This site on the preprotein translocase subunit SecB from Candidatus Woesearchaeota poses a mixed chemical problem. A strand offers backbone groups that need hydrogen-bond partners, a helix mingles greasy and polar side chains, and a proline-rich loop sets nonpolar rings among backbone carbonyls. A 73-residue minibinder has to suit all three.

Target sequence: MTVIGIQFDKIQLEKFAPAKGKVSVNNNVAVKDVDKVEIAFGNTKQEVLKFDFEFKANYDPKIAELTFIGSLTYFDKKEKVTELAAGWKKDKKIPKEIMNPILNSILSKCNIEALVLSREVNLPPPIPMPKVNLK

Starting binder: FNFSFEWNFDAIDDYKEALKFFEDAYENGIVLEYILDDGEDGLTLPFKYSPELIKAYIDHFRTAIERYEEENQ

Structure prediction before any mutation:
Amino acid sequence: MTVIGIQFDKIQLEKFAPAKGKVSVNNNVAVKDVDKVEIAFGNTKQEVLKFDFEFKANYDPKIAELTFIGSLTYFDKKEKVTELAAGWKKDKKIPKEIMNPILNSILSKCNIEALVLSREVNLPPPIPMPKVNLK
Amino acid sequence: FNFSFEWNFDAIDDYKEALKFFEDAYENGIVLEYILDDGEDGLTLPFKYSPELIKAYIDHFRTAIERYEEENQ
């Protein structure tokens, strides 16, 4: 199982007011659709799974809105890709073992871009401070 | 999936502490993670910070601190 890449179709940041004092950031990430698609792979074509996603961050009170719309390309065995696509078509569910890494990849990419954008308009980071996990 | 948090944007010393925290994690290969909690649906998502994401934090805080210091010379 492999995430091949993430592409953005829409990147929108709208700032309404300067950020001052306490700023609440409310985040939502959602997979909107899952489809089988073909991509070019060298001289052959490969069936892969495309996860359409939407990420939103709202900076309250009325400070800013950030929206990403895009897709993630997922590679796996043909049988698995077909199974996942059929499962989504049936009840719009993907097993957590697959979905959790997908959401992590989407969130990581979106947050990297959001850090760049928030920096440009002088907003705080859109995600919380992490916990230290020493190994 | 929904999660929320709060920043105090006027606290430059907190930004400097955050920068040091991320720099130390990046340089020492410390695994950073957080459990995101969707209280509305009772769902959780373990989230690990990639080195690339940590670097983006570092760049963000360095820029913010640099701007603050230039404005308050």
């Amino acid at each position: 199982m492999t995430v091949i890449g993430i592409q953005f179709d829409k990147i929108q940041l709208e700032k309404f007011a300067p950020a001052k004092g306490k700023v609440s950031v409310n985040n939502n990430v959602a997979v909107k659709d899952v489809d089988k698609v073909e991509i070019a792979f060298g001289n052959t074509k490969q069936e892969v799974l495309k996860f359409d996603f939407e990420f939103k961050a709202n900076y309250d009170p009325k400070i800013a809105e950030l929206t990403f719309i895009g897709s993630l390309t997922y590679f796996d065995k043909k049988e698995k890709v077909t199974e996942l696509a059929a499962g989504w078509k049936k009840d719009k569910k993907i097993p957590k073992e697959i979905m959790n890494p997908i959401l992590n990849s989407i969130l990581s990419k979106c947050n990297i871009e959001a850090l760049v954008l928030s920096r440009e308009v002088n907003l705080p980071p859109p995600i919380p401070m992490p916990k230290v996990n020493l190994k | 999936f929904n999660f929320s948090f709060e920043w105090n944007f006027d606290a430059i010393d907190d930004y400097k502490e955050a920068l040091k925290f991320f720099e130390d994690a990046y340089e020492n290969g410390i695994v950073l993670e957080y459990i995101l909690d969707d209280g509305e649906d009772g769902l959780t998502l373990p989230f690990k910070y990639s080195p690339e994401l940590i670097k983006a934090y570092i760049d963000h805080f360095r820029t913010a601190i640099e701007r603050y210091e230039e404005e308050n010379q």

Nothing here is measured in a lab: the structures are predicted, and each effect is judged from the computed interface. Each trial mutates the parent sequence, the best binder so far, and its mutations carry forward only if the variant ranks better.

Problem 1. What does F1M do at the tip of the binder's first strand?

Solution. Predicted affinity increases, and F1M is kept. Phe1 rests on target Val29 and hydrogen-bonds through its backbone to Asn28 and Val29, whereas the flexible Met1 only grazes Val29. These lost contacts do not explain the gain.

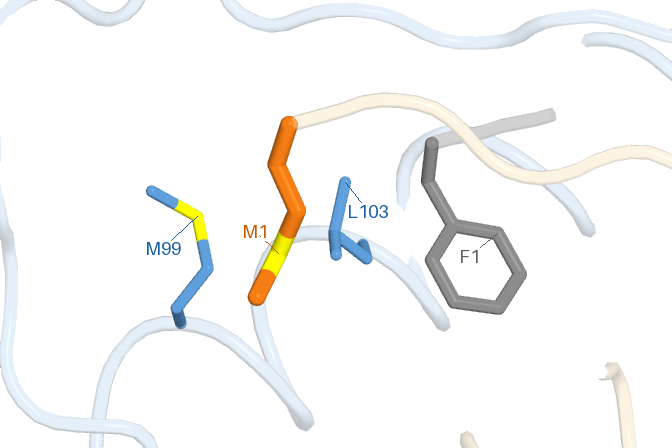
F1M near target Met99 and Leu103, with the old side chain overlaid in gray, the new one in orange and target residues in blue. Only one of the repeated predictions is pictured each time, with dashes for its possible hydrogen bonds; the text counts only contacts that most of the models share.

Problem 2. How do F5A in the first strand and Y49F in the third fare?

Solution. The pair ranks better and enters the parent sequence. Ala5 pairs with the backbone of target Val25 and retains the old ring's contacts with Ile127 and Pro128, though not Pro126. Lacking a hydroxyl, binder Phe49 loses a hydrogen bond to target Pro128 but reaches Ile127. Less bulk beside the loop may help, though neither mutation is isolated.

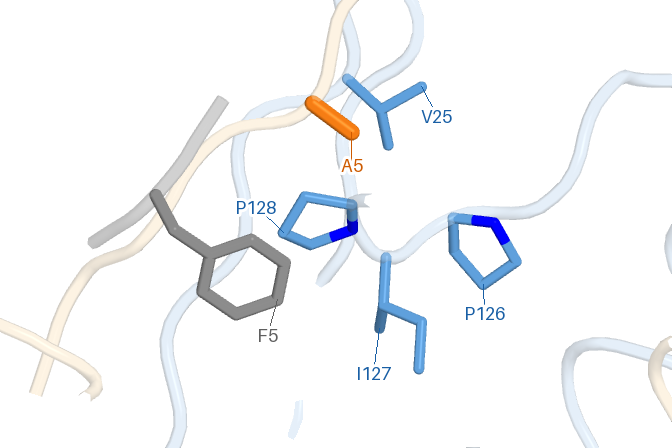
F5A overlaid beside target Val25, Pro126, Ile127 and Pro128.

Problem 3. What follows from E40K in a loop and Y57L in the second helix?

Solution. Predicted binding is essentially unchanged, so neither is kept. Binder position 40 has no lasting target contact with either charge. Leu57 still covers target Leu115 and Pro125 but cannot make tyrosine's hydrogen bonds to the Ile127 and Pro128 backbone, which suggests those bonds are dispensable here.

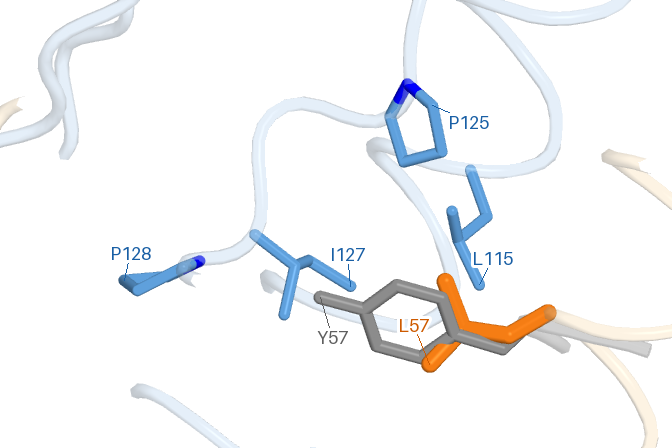
Y57L with target Leu115, Pro125, Ile127 and Pro128.

Problem 4. What happens with M1H in the first strand and E33Q in the second?

Solution. Predicted affinity decreases. His1 keeps methionine's backbone bonds but leans on target Leu103 instead of Val29. Gln33 still touches target Asn133, without glutamate's hydrogen bond to it. Either change could be responsible.

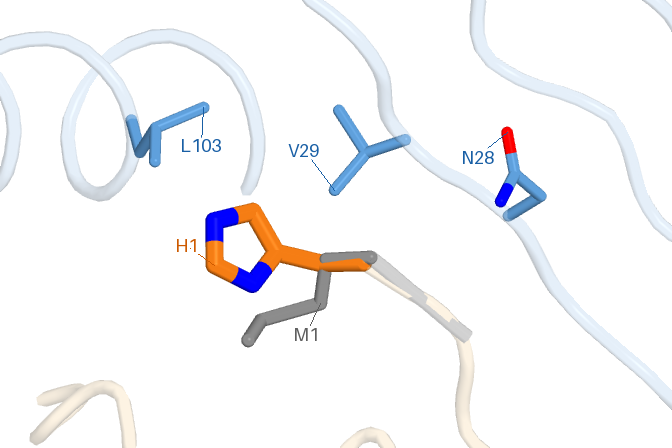
M1H beside target Asn28, Val29 and Leu103.

Problem 5. How does H60Y, in the second helix, compare with the parent sequence?

Solution. It ranks about the same and is set aside. His60 hydrogen-bonds to target Ser118 and the backbone of Leu115 and Leu123. The larger Tyr60 retains only the Leu123 bond but spreads onto target Leu123 and Pro124, so added packing may offset lost polar contacts.

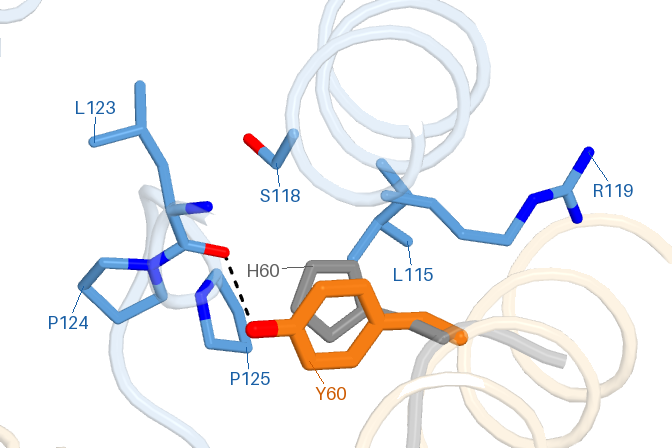
H60Y among target Leu115, Ser118, Leu123 and Pro124.

Problem 6. What is the effect of F21L in the first helix, with Y34K and L45V in the second and third strands?

Solution. The variant is a poorer predicted binder. Leu21 loses phenylalanine's hold on target Met129 and Pro130, and the shorter Val45 keeps target Leu103 but misses Asn100. Lys34 touches the same target prolines as tyrosine. Thinner packing is a plausible cause.

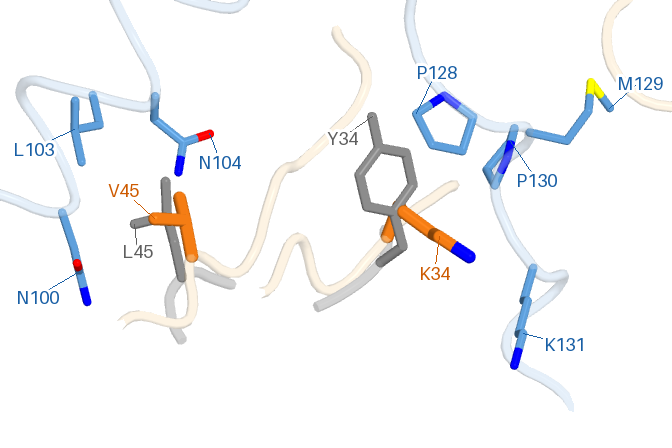
Y34K and L45V with target Asn100, Leu103, Pro128 and Pro130.

Problem 7. Where do A5T and L32W, in the first and second strands, leave the design?

Solution. Predicted binding is reduced. The branched Thr5 trades packing against target Ile127 for Val25, while Trp32 keeps target Pro130 but loses Val132. Both side chains grow without touching more target residues, perhaps reflecting a poor fit.

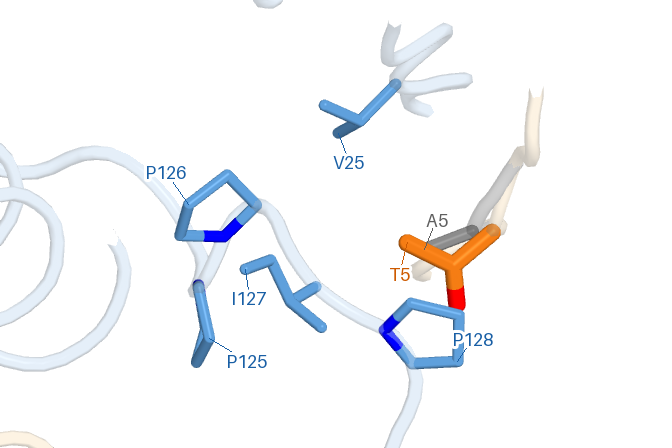
A5T beside target Val25, Ile127 and Pro128.

Problem 8. What comes of F21A in the first helix plus E33Y in the second strand?

Solution. This design ranks worse. Phe21 covers target Met129, Pro130 and Val132, whereas alanine's methyl holds none of them. Tyr33 adds packing against target Lys131 but gives up the hydrogen bond to Asn133. Uncovering the nonpolar patch may contribute.

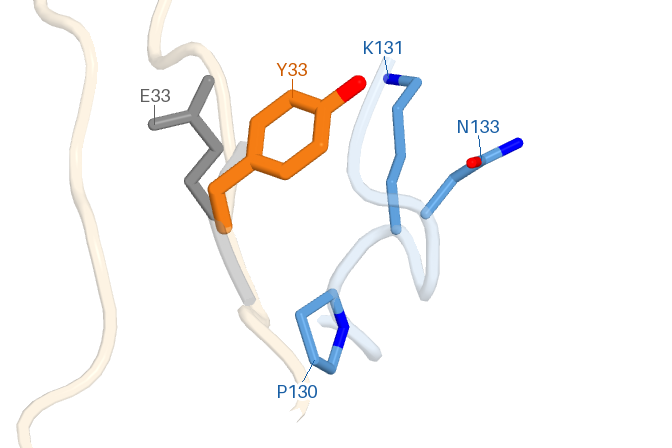
E33Y near target Pro130, Lys131 and Asn133.

Problem 9. How does the binder respond to F3L in the first strand and D59Y in the second helix?

Solution. Its predicted affinity decreases. Leu3 preserves backbone pairing with target Asn27 but loses the ring's packing against Asn27, Leu107 and Ile127. Binder position 59 only brushes target Arg119 either way, making F3L the likelier cause.

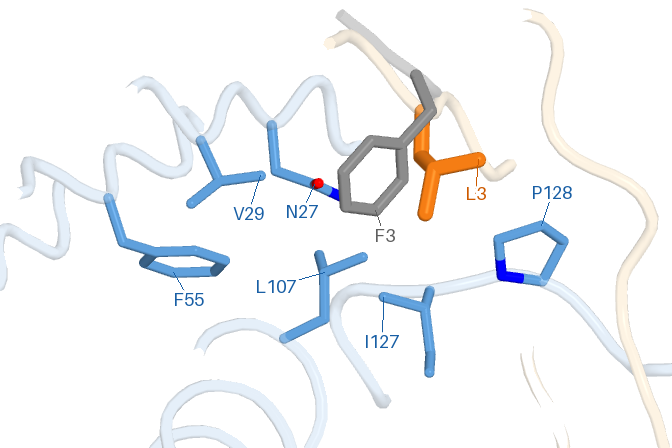
F3L with target Asn27, Leu107 and Ile127.

Problem 10. What does A5P do within the first strand?

Solution. It gives a poorer predicted binder. Pro5 retains alanine's partners, including a backbone bond to target Val25, but binder Glu6 loses its salt bridge to target Lys22, and binder Tyr57 its bond to target Ile127. Proline is rigid and lacks an amide hydrogen, so it may distort the strand.

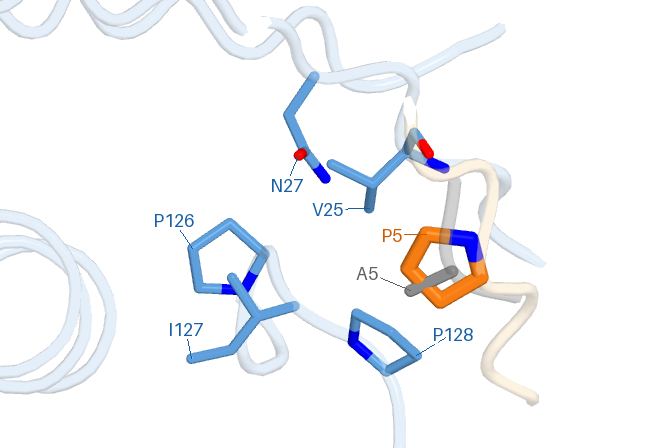
A5P beside target Val25, Ile127 and Pro128.

Problem 11. What if F3L comes with F61Y in the second helix?

Solution. Predicted binding is reduced. This time Leu3 touches target Asn27 and Ile127 but still misses Leu107, while Tyr61 meets target Pro125 as phenylalanine does. Both F3L trials hint that the ring's reach matters, though neither isolates it.

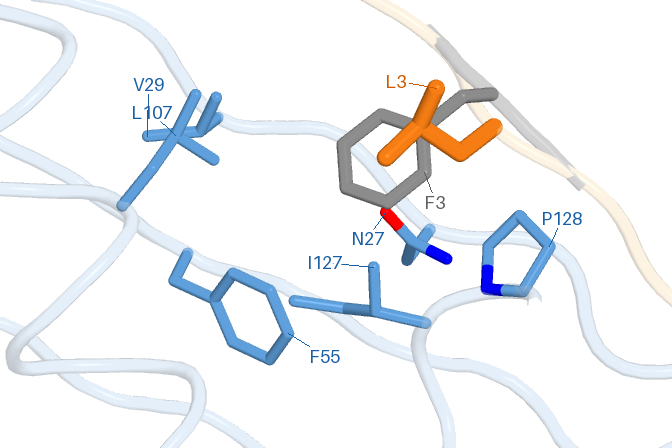
F3L among target Asn27, Phe55, Leu107 and Ile127.

Problem 12. How do D10L in a loop, F21S in the first helix and F47L in the third strand fare?

Solution. Together they rank worse. Leu10 lacks aspartate's hydrogen bond to target Gly21, and the small, polar Ser21 leaves target Met129, Pro130 and Val132. Leu47 merely skims target Asn104, Leu107 and Ser108, where phenylalanine sits closely. Any of these losses could matter.

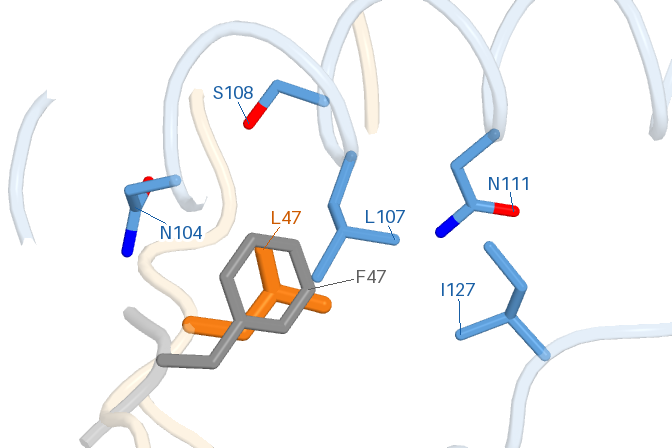
F47L facing target Asn104, Leu107 and Ser108.

Problem 13. What results from W7I in the first strand, V9 replacing phenylalanine in the next loop (F9V), and H60Y?

Solution. Predicted binding is improved, and all three carry forward. Ile7 keeps backbone pairing with target Val23 and contact with Pro124, shedding tryptophan's Met129 contact and Pro125 hydrogen bond. Val9 exchanges target Asn122 and Leu123 for Lys20 and Gly21, while Tyr60 adds target Pro124. Since H60Y alone makes no clear difference, the smaller side chains may help, possibly by making room for tyrosine.

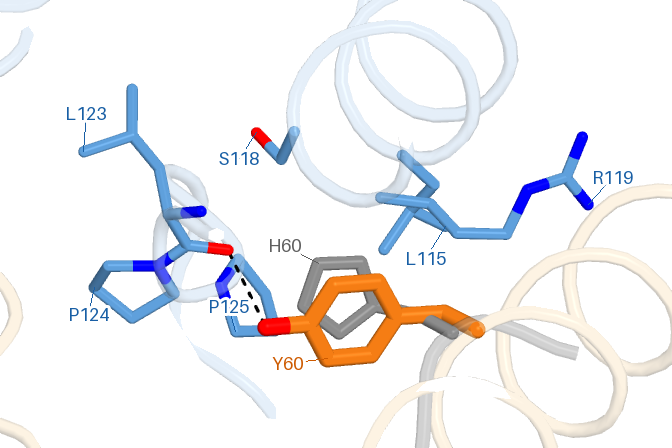
H60Y with target Leu115, Arg119, Pro124 and Pro125.

Problem 14. What do A5Q and Y34V do in the first and second strands?

Solution. They yield a better predicted binder, which becomes the parent sequence. Gln5 keeps alanine's contacts and adds hydrogen bonds to the backbone of target Pro125 and Ile127. Its amide, both donor and acceptor, seems suited to this loop. Val34 stays on target Met129 and Pro130 but loses Pro128.

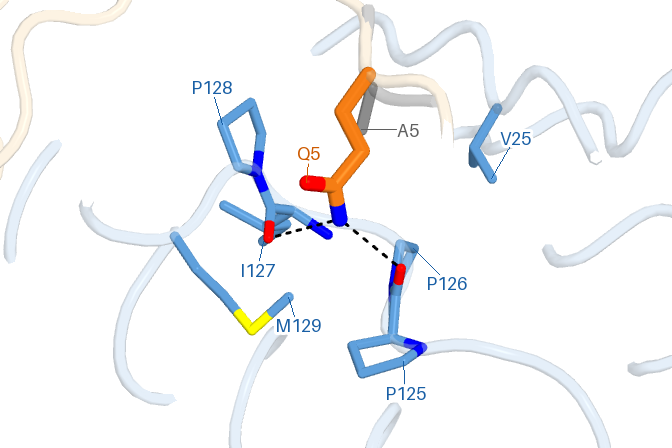
A5Q beside target Val25, Pro125, Ile127 and Pro128.

Problem 15. How does Q5A fare alongside L43E and P46N in the third strand?

Solution. Predicted affinity decreases. Ala5 cannot form glutamine's bonds to the target loop. Binder position 43 remains in faint contact with target Lys96, and position 46 keeps its backbone bond to target Asn104, so suspicion falls on Q5A.

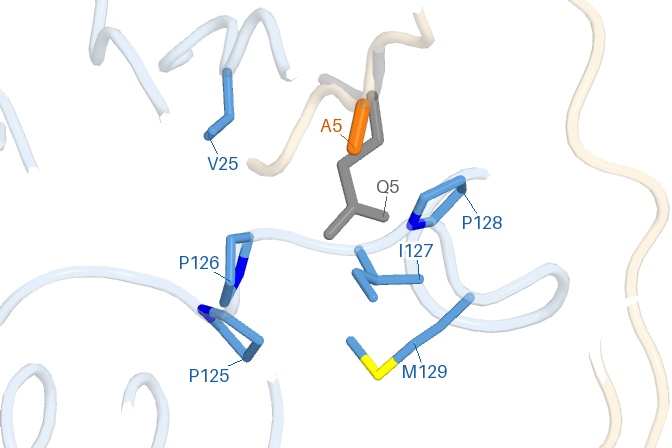
Q5A near target Val25, Pro125 and Ile127.

Problem 16. What happens when the first strand takes Q5H and I7W?

Solution. The design ranks worse. His5 hydrogen-bonds to target Pro125 and Pro126 instead of Pro125 and Ile127, and Trp7 regains target Met129 and the Pro125 bond. The added contacts do not explain the result, although two rings might crowd the loop.

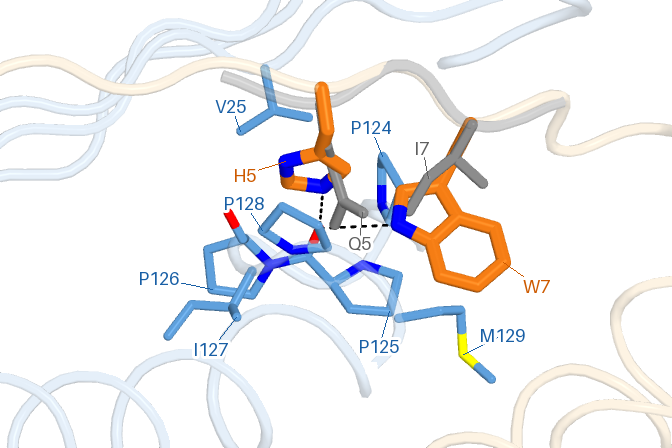
Q5H and I7W along target Pro124 through Met129.

Problem 17. What is the effect of F22L in the first helix?

Solution. Predicted binding is reduced. Both side chains touch target Met129, so the contacts offer no clear reason. The larger, flat ring may cover methionine more fully or support the binder's own fold.

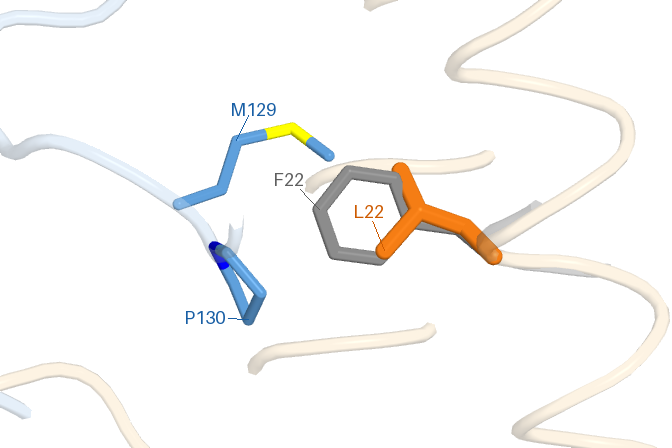
F22L beside target Met129 and Pro130.

Problem 18. How do I7W and N8D in the first strand combine with F47L in the third?

Solution. The result is a poorer predicted binder. Trp7 reaches target Met129, while binder Tyr57 and Phe61 lose it. Asp8 keeps asparagine's contacts with target Gly21 and Lys22, and Leu47 swaps target Ser108 for Ile127. Tryptophan may displace useful packing, but its effect is not separated from the others.

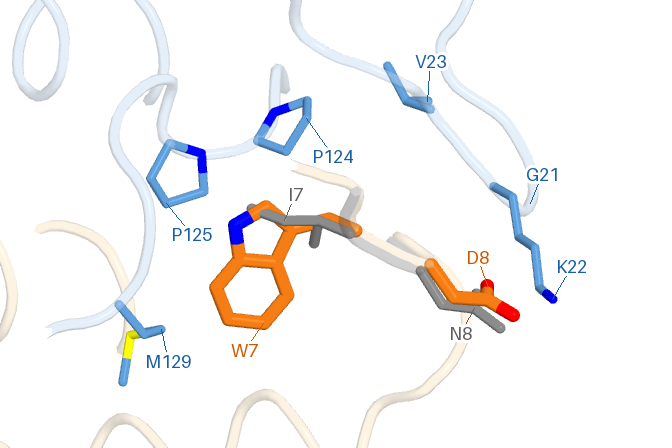
I7W and N8D with target Gly21, Lys22, Pro124 and Met129.

Problem 19. What does Q5A do alone?

Solution. It ranks worse. Ala5 retains pairing with target Val25 and contact with Pro128, but the hydrogen bonds to Pro125 and Ile127 vanish. This isolates glutamine's advantage in this parent sequence, and those bonds are its likely source.

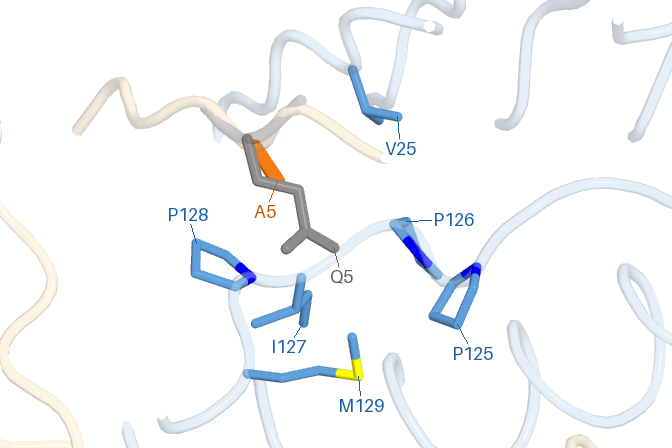
Q5A with target Val25, Pro125, Ile127 and Pro128.

The best design comes from trial 14 and carries F1M, F5Q (by way of alanine), W7I, F9V, Y34V, Y49F and H60Y. It ranks far better than the start, and its interface is predicted with confidence.

Final binder: MNFSQEINVDAIDDYKEALKFFEDAYENGIVLEVILDDGEDGLTLPFKFSPELIKAYIDYFRTAIERYEEENQ

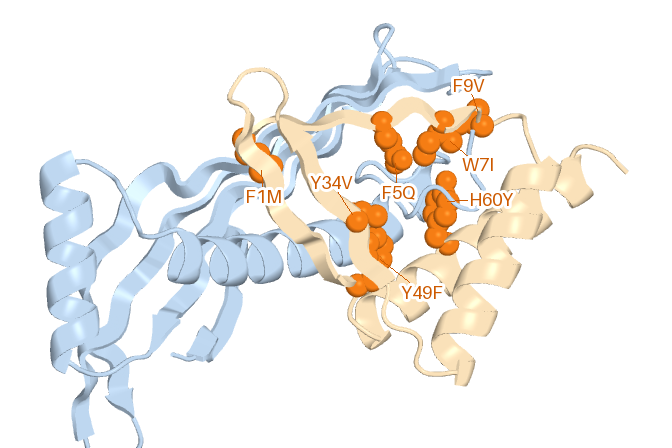
The final complex, with the target pale blue, the binder pale orange and side chains that differ from the start as orange spheres.

The predictions favor a binder whose positions 1, 3, 5, 7 and 9 pair their backbone with target Val29, Asn27, Val25, Val23 and Gly21. Along that stretch they prefer methionine at 1, phenylalanine at 3 reaching target Leu107, and glutamine at 5 bonding to the proline-rich loop's backbone. Compact, branched Ile7 and Val9 are favored in company with binder Tyr60. Elsewhere, binder Phe21, Phe22, Val34 and Phe49 give nonpolar cover to target Met129 and Pro130, while binder Phe47, Tyr57 and Tyr60 lay rings against the target helix.

Single mutations argue against proline at binder position 5, alanine in place of Gln5, and leucine at 22. With less certainty, because the evidence comes from combinations, the predictions also disfavor shrinking binder Phe3, Phe21 or Phe47, or returning tryptophan to position 7.